Side-chain replacements in a minibinder against a MarR-type protein

The target is an HTH marR-type domain-containing protein from Bacillales.

Target sequence: MQQTSIFKLIHAIEFMNNENIKRFTKAFPYPLGISPILVLGELQTKGPQKQVELAETVGYTKGAMTSIASKLVNLGLVERLYDENDHRTIRLNITAEGEKALIIAHEIGKKVFMELFEVLSEEEINQYLRIQEKLVNGIQSRK

Starting minibinder sequence: SKYAVLWRLSQIAYGFIQGLRNVLEEAAENPGMTPEEIEEKLEKVLEAYLKMAQELFEAARKAAQ

Predicted complex (target, then binder):
């Protein structure tokens, strides 16, 4: 693949990502960006976690995770659980309102992608997903 | 659905970019950070991304069975 083709591909990916974010944000009724939703999803999938563990799982700094956690708690989407046997241990846990917000986020996100990828055939979407997995596996195997 | 997988993958990719940005912002605010420390933190961001993406693809395959 020539350098010009790679540059065009990177630009198209950035344009698509920006379009996804704009459409999602316009439709999503909570005052949350993508990063808090990613964090909320990890809590739903894996259960209550220490803030430091969650930061490592999603790849955020301690400061970024503290900001996200505080916003989610303030909105009532996450709660802090205190361990009586270890007075310094605090776990973050998704609330029922957090689960409702996540369901809404996933439905809106799915719809945005249905609209944006409408121009592709089912076979082309399958190929796209296979290529993405191949790239991820390729990078991981080199580590 | 395939669109749900695309949505979840885009969340993970967005998180990766934000993770990289957070490390660079930390470095700008802390002039004592060495290039080796910055590289190590950037590598951890990449590792988190790769793990989450692999978990997503594994979950998608199980759901298709």
């Amino acid at each position: 693949m020539q350098q010009t083709s790679i540059f065009k591909l990177i630009h198209a990916i950035e344009f698509m990502n920006n379009e996804n974010i704009k459409r999602f944000t316009k439709a999503f009724p909570y005052p949350l960006g993508i990063s808090p939703i990613l964090v909320l999803g990890e809590l739903q999938t894996k259960g209550p976690q220490k803030q430091v563990e969650l930061a490592e799982t999603v790849g955020y700094t301690k400061g970024a995770m503290t900001s996200i956690a505080s916003k989610l708690v303030n909105l009532g989407l996450v709660e802090r659980l205190y361990d009586e046997n270890d007075h310094r241990t605090i776990r973050l846990n998704i609330t029922a309102e957090g689960e409702k917000a996540l369901i809404i986020a996933h439905e809106i996100g799915k719809k945005v992608f249905m609209e944006l990828f409408e121009v592709l055939s089912e076979e082309e979407i399958n190929q796209y997903l296979r290529i993405q997995e191949k790239l991820v596996n390729g990078i991981q195997s080199r580590k | 659905s395939k669109y749900a997988v695309l949505w979840r993958l885009s969340q993970i990719a967005y998180g990766f970019i934000q993770g990289l940005r957070n490390v660079l912002e930390e470095a700008a605010e802390n002039p004592g950070m060495t290039p080796e420390e910055i590289e190590e933190k950037l590598e951890k961001v990449l590792e988190a991304y790769l793990k989450m993406a692999q978990e997503l693809f594994e979950a998608a395959r199980k759901a298709a069975q």

All structures and outcomes below are computational predictions, and none has been tested by experiment.

1. The variant combining Y3R, L9Y and R61E is expected to reduce affinity greatly, so the starting design remains the running best. In the binder's first helix, Tyr3 lies against target Phe113, Met114 and Ile125. Arginine retains only Ile125 of these, adding a salt bridge to target Glu122 and a hydrogen bond to the Leu120 backbone. Binder Tyr9 adds a hydrogen bond to target Gln132. In the second helix, binder Glu61 puts a negative charge beside target Glu133, formerly a salt-bridge partner. Lost hydrophobic packing and charge repulsion are both plausible causes.

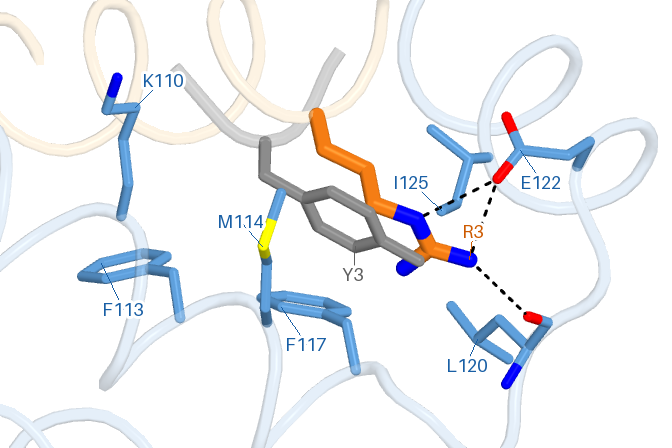
Y3R near target Phe113, Met114, Glu122 and Ile125, with the old side chain in gray, the new one in orange and target residues in blue. Only one of the repeated predictions is pictured each time, with dashes for its possible hydrogen bonds; the description keeps to bonds found in a majority of the models.

2. Q11V is superior by the score and becomes the running best. Gln11, in the binder's first helix, rests on target Ile34, while valine touches both Ile34 and Leu38. A compact nonpolar side chain probably suits this aliphatic patch better than an amide, which is costly to remove from water.

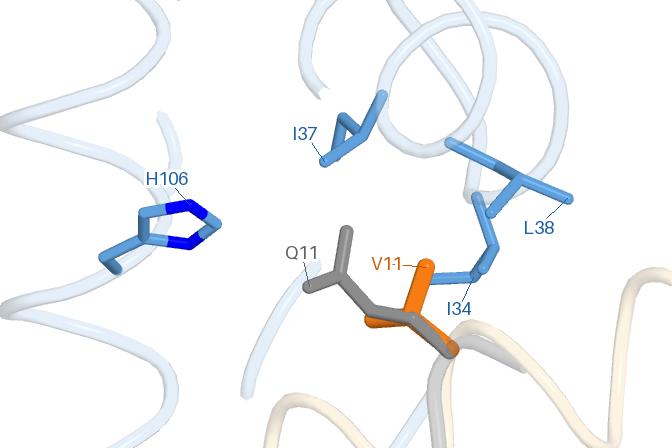
Q11V beside target Ile34, Ile37 and Leu38.

3. With R61Y, expected affinity is essentially unchanged, and the replacement is not kept. Binder Arg61 pairs with target Glu133, whereas tyrosine finds no stable partner. Elsewhere, target Lys143 gains a salt bridge from binder Glu43 and a contact from binder Glu47. Either the original ion pair contributes little or these gains offset its loss.

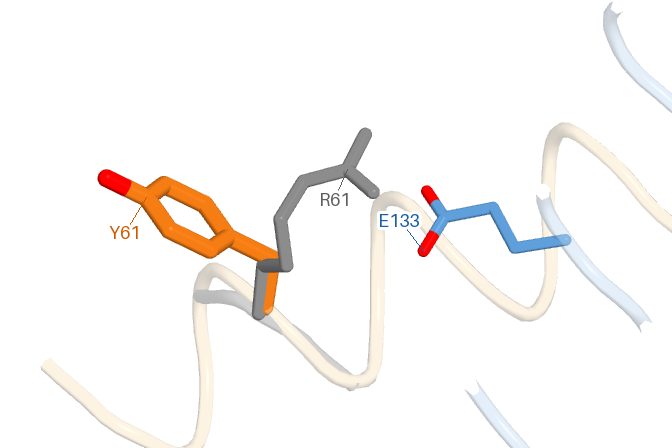
R61Y and target Glu133.

4. The K2Q variant is level with the running best by the score, so Lys2 stays. Near the binder's N-terminus, glutamine gives up the salt bridge to target Glu122 but preserves the hydrogen bond to Asn126 and the packing against Ile125 and Leu129. Binder Val5 also reaches target Leu129. The positive charge appears dispensable here.

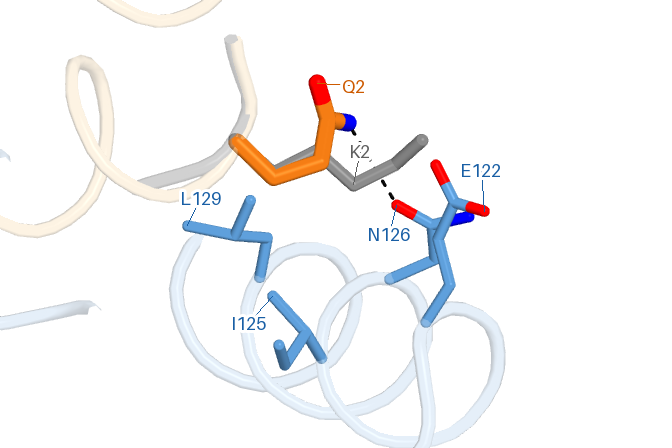
K2Q among target Glu122, Ile125, Asn126 and Leu129.

5. Together, V11L, A13P and P31G are far inferior by the score and are discarded. Binder Leu11 meets target Ile34 and Leu38 just as valine does, and binder positions 13 and 31 make no lasting target contact before or after. Binder Trp7 loses target Ile34, while binder Tyr3 and Tyr49 gain target Phe117 and Val58, respectively. These shifts do not readily explain so large a drop. Proline, lacking a backbone amide hydrogen, may distort the first helix, and glycine may loosen the loop, but no replacement is tested alone.

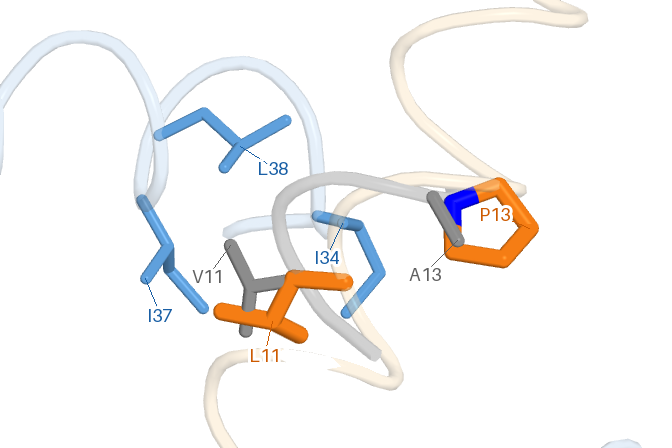
V11L and A13P, with target Ile34, Ile37 and Leu38.

6. No appreciable change in affinity is expected from Q54R, and the running best stands. In the binder's second helix, Gln54 touches target Val136 and Gln140 and hydrogen-bonds to Asn137. Arginine instead bonds to the backbone of target Val136, and binder Leu50 loses contact with target Gln140. The exact polar arrangement at this site seems to matter little.

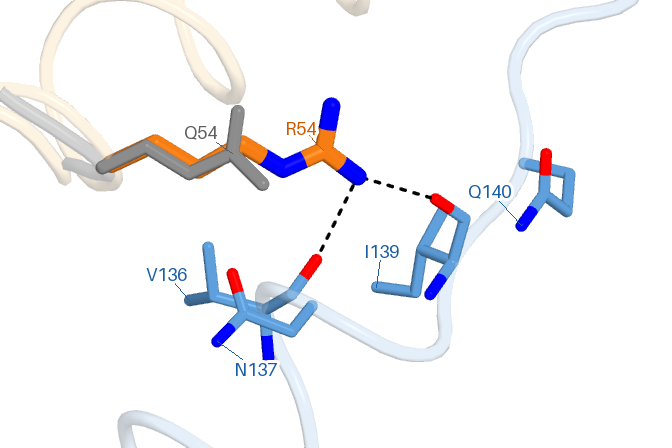
Q54R near target Val136, Asn137 and Gln140.

7. G15A is expected to reduce affinity and is not retained. Gly15, in the binder's first helix, only grazes target Leu38 and Tyr60, whereas alanine sits against Tyr60. The added contact brings no benefit, which suggests that the helix passes too close to the target here to accommodate a methyl group comfortably.

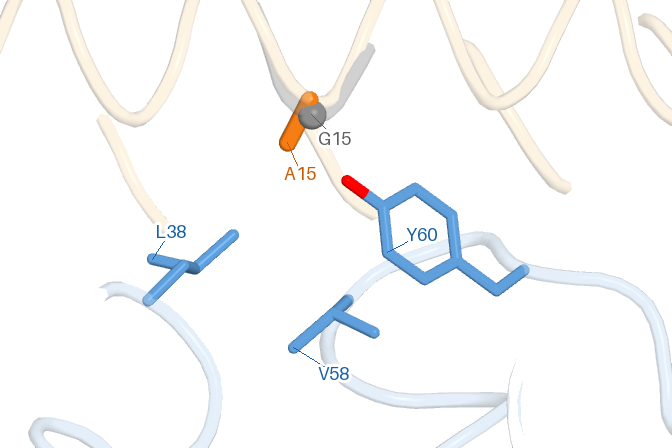
G15A beside target Leu38, Val58 and Tyr60.

8. N22Y is expected to enhance affinity, and it joins Q11V in the running best. Asn22, in the later part of the binder's first helix, contacts target Thr61 and Ala64. Tyrosine keeps both, extends to target Tyr60 and forms a hydrogen bond with Ser35, although binder Gln18 loses its packing against Tyr60. An aromatic ring tipped with a hydroxyl plausibly fits this partly polar surface by supplying packing and hydrogen bonding at once.

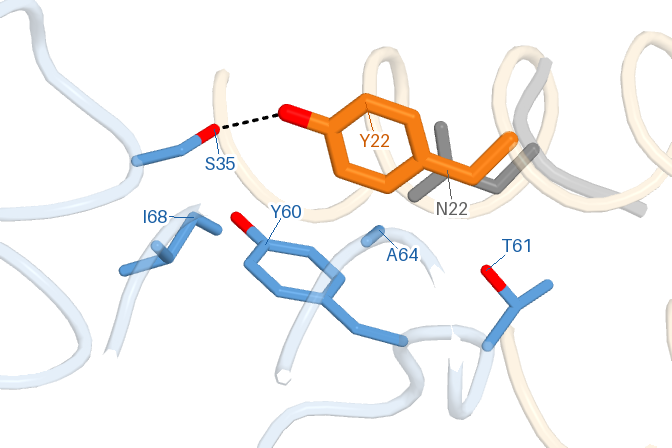
N22Y among target Ser35, Tyr60, Thr61 and Ala64.

9. For the variant carrying K2I, L6I and Y22K, a large reduction in affinity is expected, and none of the three is kept. Binder Ile2 retains the packing partners of lysine, and binder Ile6 exchanges target Tyr128 for Ile125. Binder Lys22 holds only target Ala64, losing Tyr60, Thr61 and the hydrogen bond to Ser35. Binder Trp7 also stops packing against target His106. Removal of the tyrosine is a likely contributor, though a poorer fit of the β-branched Ile6 may share responsibility.

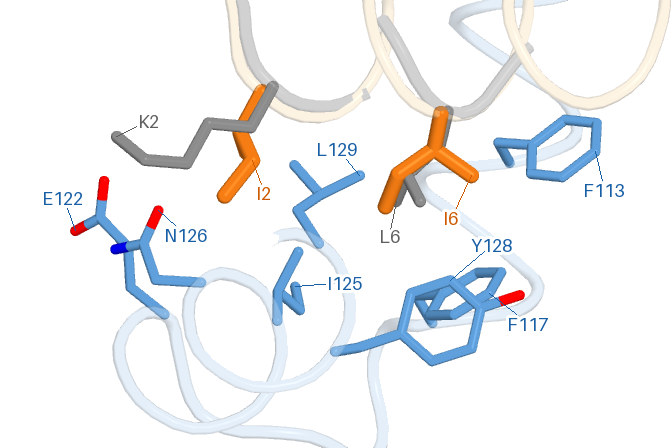
L6I and K2I near target Phe113, Phe117, Ile125, Tyr128 and Leu129.

10. The combination of S10F, Q18E and Y49F is superior by the score, and all three pass into the running best. In the binder's first helix, Ser10 touches only target Phe113, whereas phenylalanine also spans Asn17, Asn20, Ile21 and Ile34. Binder position 18 remains marginal, and Phe49 in the second helix settles against target Val136, which tyrosine merely brushes. The backbone of binder Gly15 gains a hydrogen bond to target Tyr60, binder Tyr22 loses target Thr61, and binder Glu55 no longer sits near the like-charged target Glu42. Filling a largely hydrophobic space with Phe10 is the most evident explanation, but its effect is not isolated.

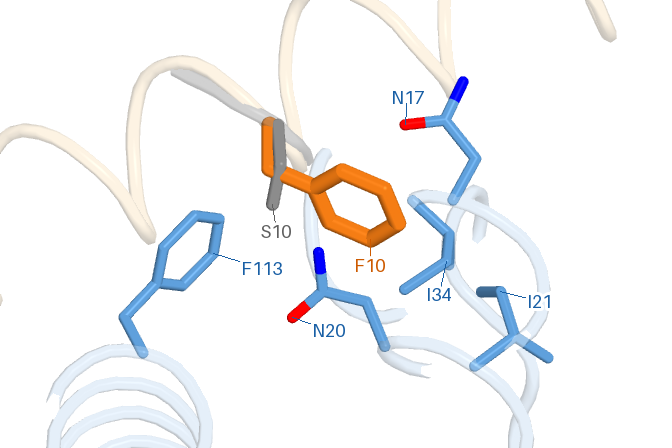
S10F among target Asn17, Asn20, Ile21, Ile34 and Phe113.

11. E43D leaves expected affinity about where it was and is not adopted. Glu43, in the binder's second helix, forms a salt bridge with Lys143 at the target's C-terminus, which the shorter aspartate does not maintain. An ion pair with a chain end, probably mobile and well hydrated, may be worth little.

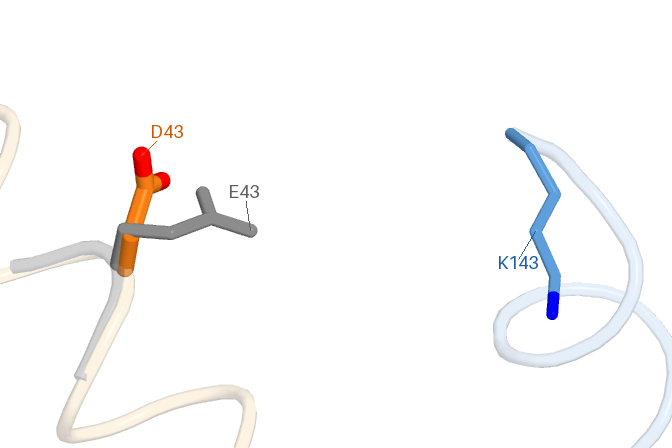
E43D and target Lys143.

12. I12V is neither superior nor inferior by the score, so the binder keeps Ile12. Both side chains make only glancing contact with target Leu38 from the first helix, and binder Val5 picks up target Leu129. The deleted carbon appears to lie outside the important packing.

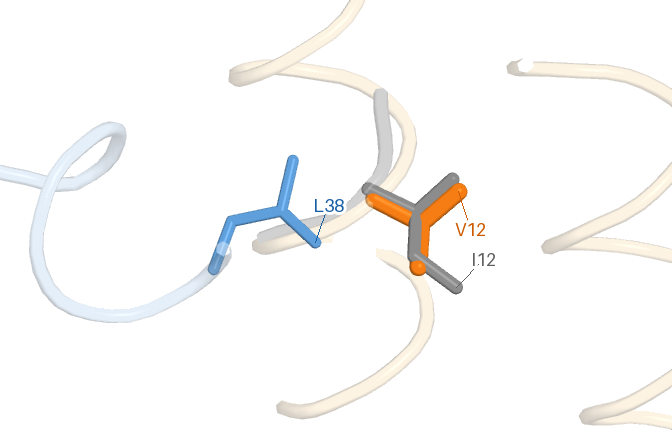
I12V and target Leu38.

13. R8F, L46V and F57S, made together, are expected to reduce affinity sharply, leaving the running best as it is. Binder Phe8 lies against target His106 as arginine does, and binder position 46 has no steady target partner in either form. Phe57, in the binder's second helix, covers target Gln132, Glu133 and Val136, whereas serine scarcely reaches Asn137. Binder Trp7, Leu50 and Met52 also lose contacts, although Tyr3 and Ala4 gain target Lys110. Loss of the Phe57 ring is the likeliest cause, but the other replacements may contribute.

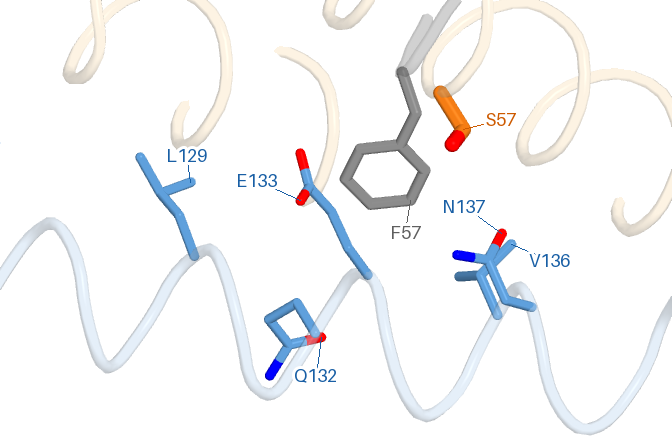
F57S near target Gln132, Glu133, Val136 and Asn137.

14. By the score, L46K is comparable to the running best, and it is not carried forward. Leu46, in the binder's second helix, has no persistent target contact, and lysine only skims the target from Ile139 to Arg142. Such fleeting contacts evidently add little.

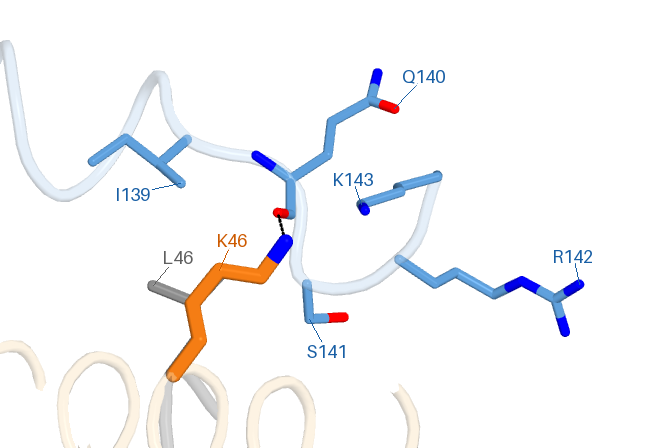
L46K alongside target residues Ile139 to Lys143.

15. The replacement V23T has little expected effect on affinity, and the binder retains Val23. Valine and threonine are similar in shape, and each just brushes target Thr61 from the first helix. The backbone hydrogen bond between binder Gly15 and target Tyr60 disappears without a clear penalty, suggesting that it is not essential.

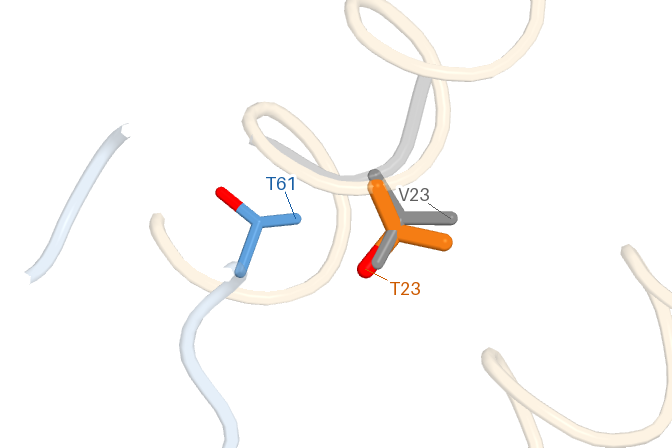
V23T and target Thr61.

16. A variant with W7F, L50W and A53F is inferior by the score and is set aside. Binder Phe7 keeps most of the tryptophan's partners but loses target Ile34 and, lacking the indole NH, the hydrogen bond to His106. In the second helix, binder Trp50 retains target Gln140 but not Val136 or Ile139, and binder Phe53 touches only target Val136, as alanine does. Packing shifts near the binder's N-terminus, and the salt bridge from binder Glu55 to target Lys46 is lost. The smaller ring at position 7, the added bulk in the second helix, or both may be responsible.

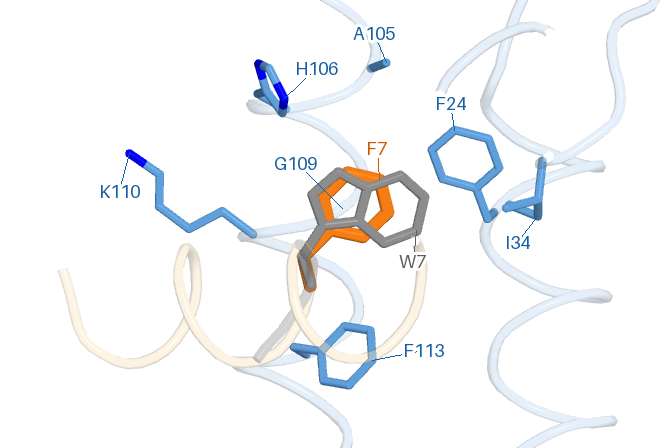
W7F among target Phe24, Ile34, His106 and Phe113.

17. A53G is about neutral for expected affinity, and the running best is unchanged. Ala53, in the binder's second helix, rests on target Val136, which glycine hardly reaches, and binder Phe57 loses that residue too. Meanwhile, binder Tyr14 gains target Asn17, and binder Glu43 engages target Arg142. The methyl group seems dispensable, or else these new contacts compensate.

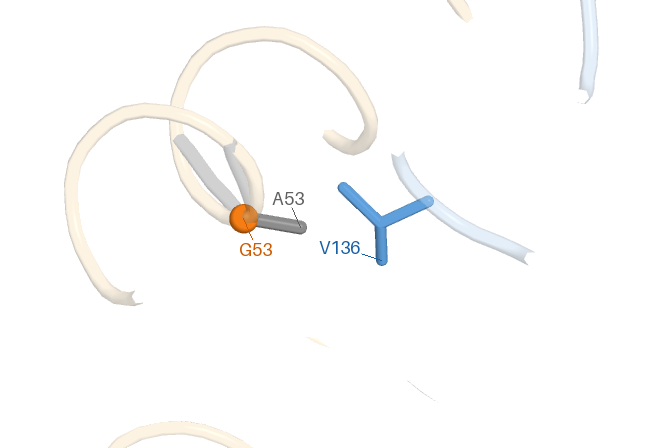
A53G and target Val136.

The best design overall is variant 10, which differs from the start by S10F, Q11V, Q18E, N22Y and Y49F. It is far superior to the starting design by the score, and its interface is predicted with confidence.

Final minibinder sequence: SKYAVLWRLFVIAYGFIEGLRYVLEEAAENPGMTPEEIEEKLEKVLEAFLKMAQELFEAARKAAQ

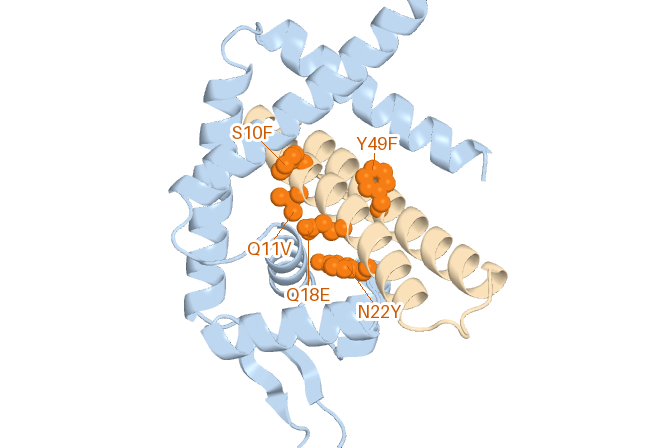
The final complex, with the target in pale blue, the binder in pale orange and side chains that differ from the start as orange spheres.

The predictions favor a binder whose first helix presents a broad hydrophobic face. Binder Tyr3, Leu6, Trp7 and Phe10 gather around target Phe113, while binder Trp7, Phe10, Val11 and Tyr14 cover target Ile34. The clearest evidence, from single replacements, supports a compact nonpolar residue at binder position 11, glycine at 15 beside target Tyr60, and tyrosine at 22 reaching target Ser35 and Tyr60. Support for aromatic side chains at binder positions 3 and 10, and for tryptophan at 7, comes only from combined replacements.

On the second helix, the favored design surrounds target Val136 with binder Phe49, Leu50, Ala53 and Phe57, and the large ring at 57 is probably important. By contrast, the salt bridges from binder positions 2, 43 and 61 can each be lost with little predicted cost, and positions 12, 23, 46 and 54 tolerate the single replacements tried. The predictions disfavor even alanine at binder position 15. Less certainly, because these changes come in combinations, they disfavor proline within the first helix, a negative charge facing target Glu133, bulky rings at binder positions 50 and 53, and charged or small polar residues in place of the interface aromatics.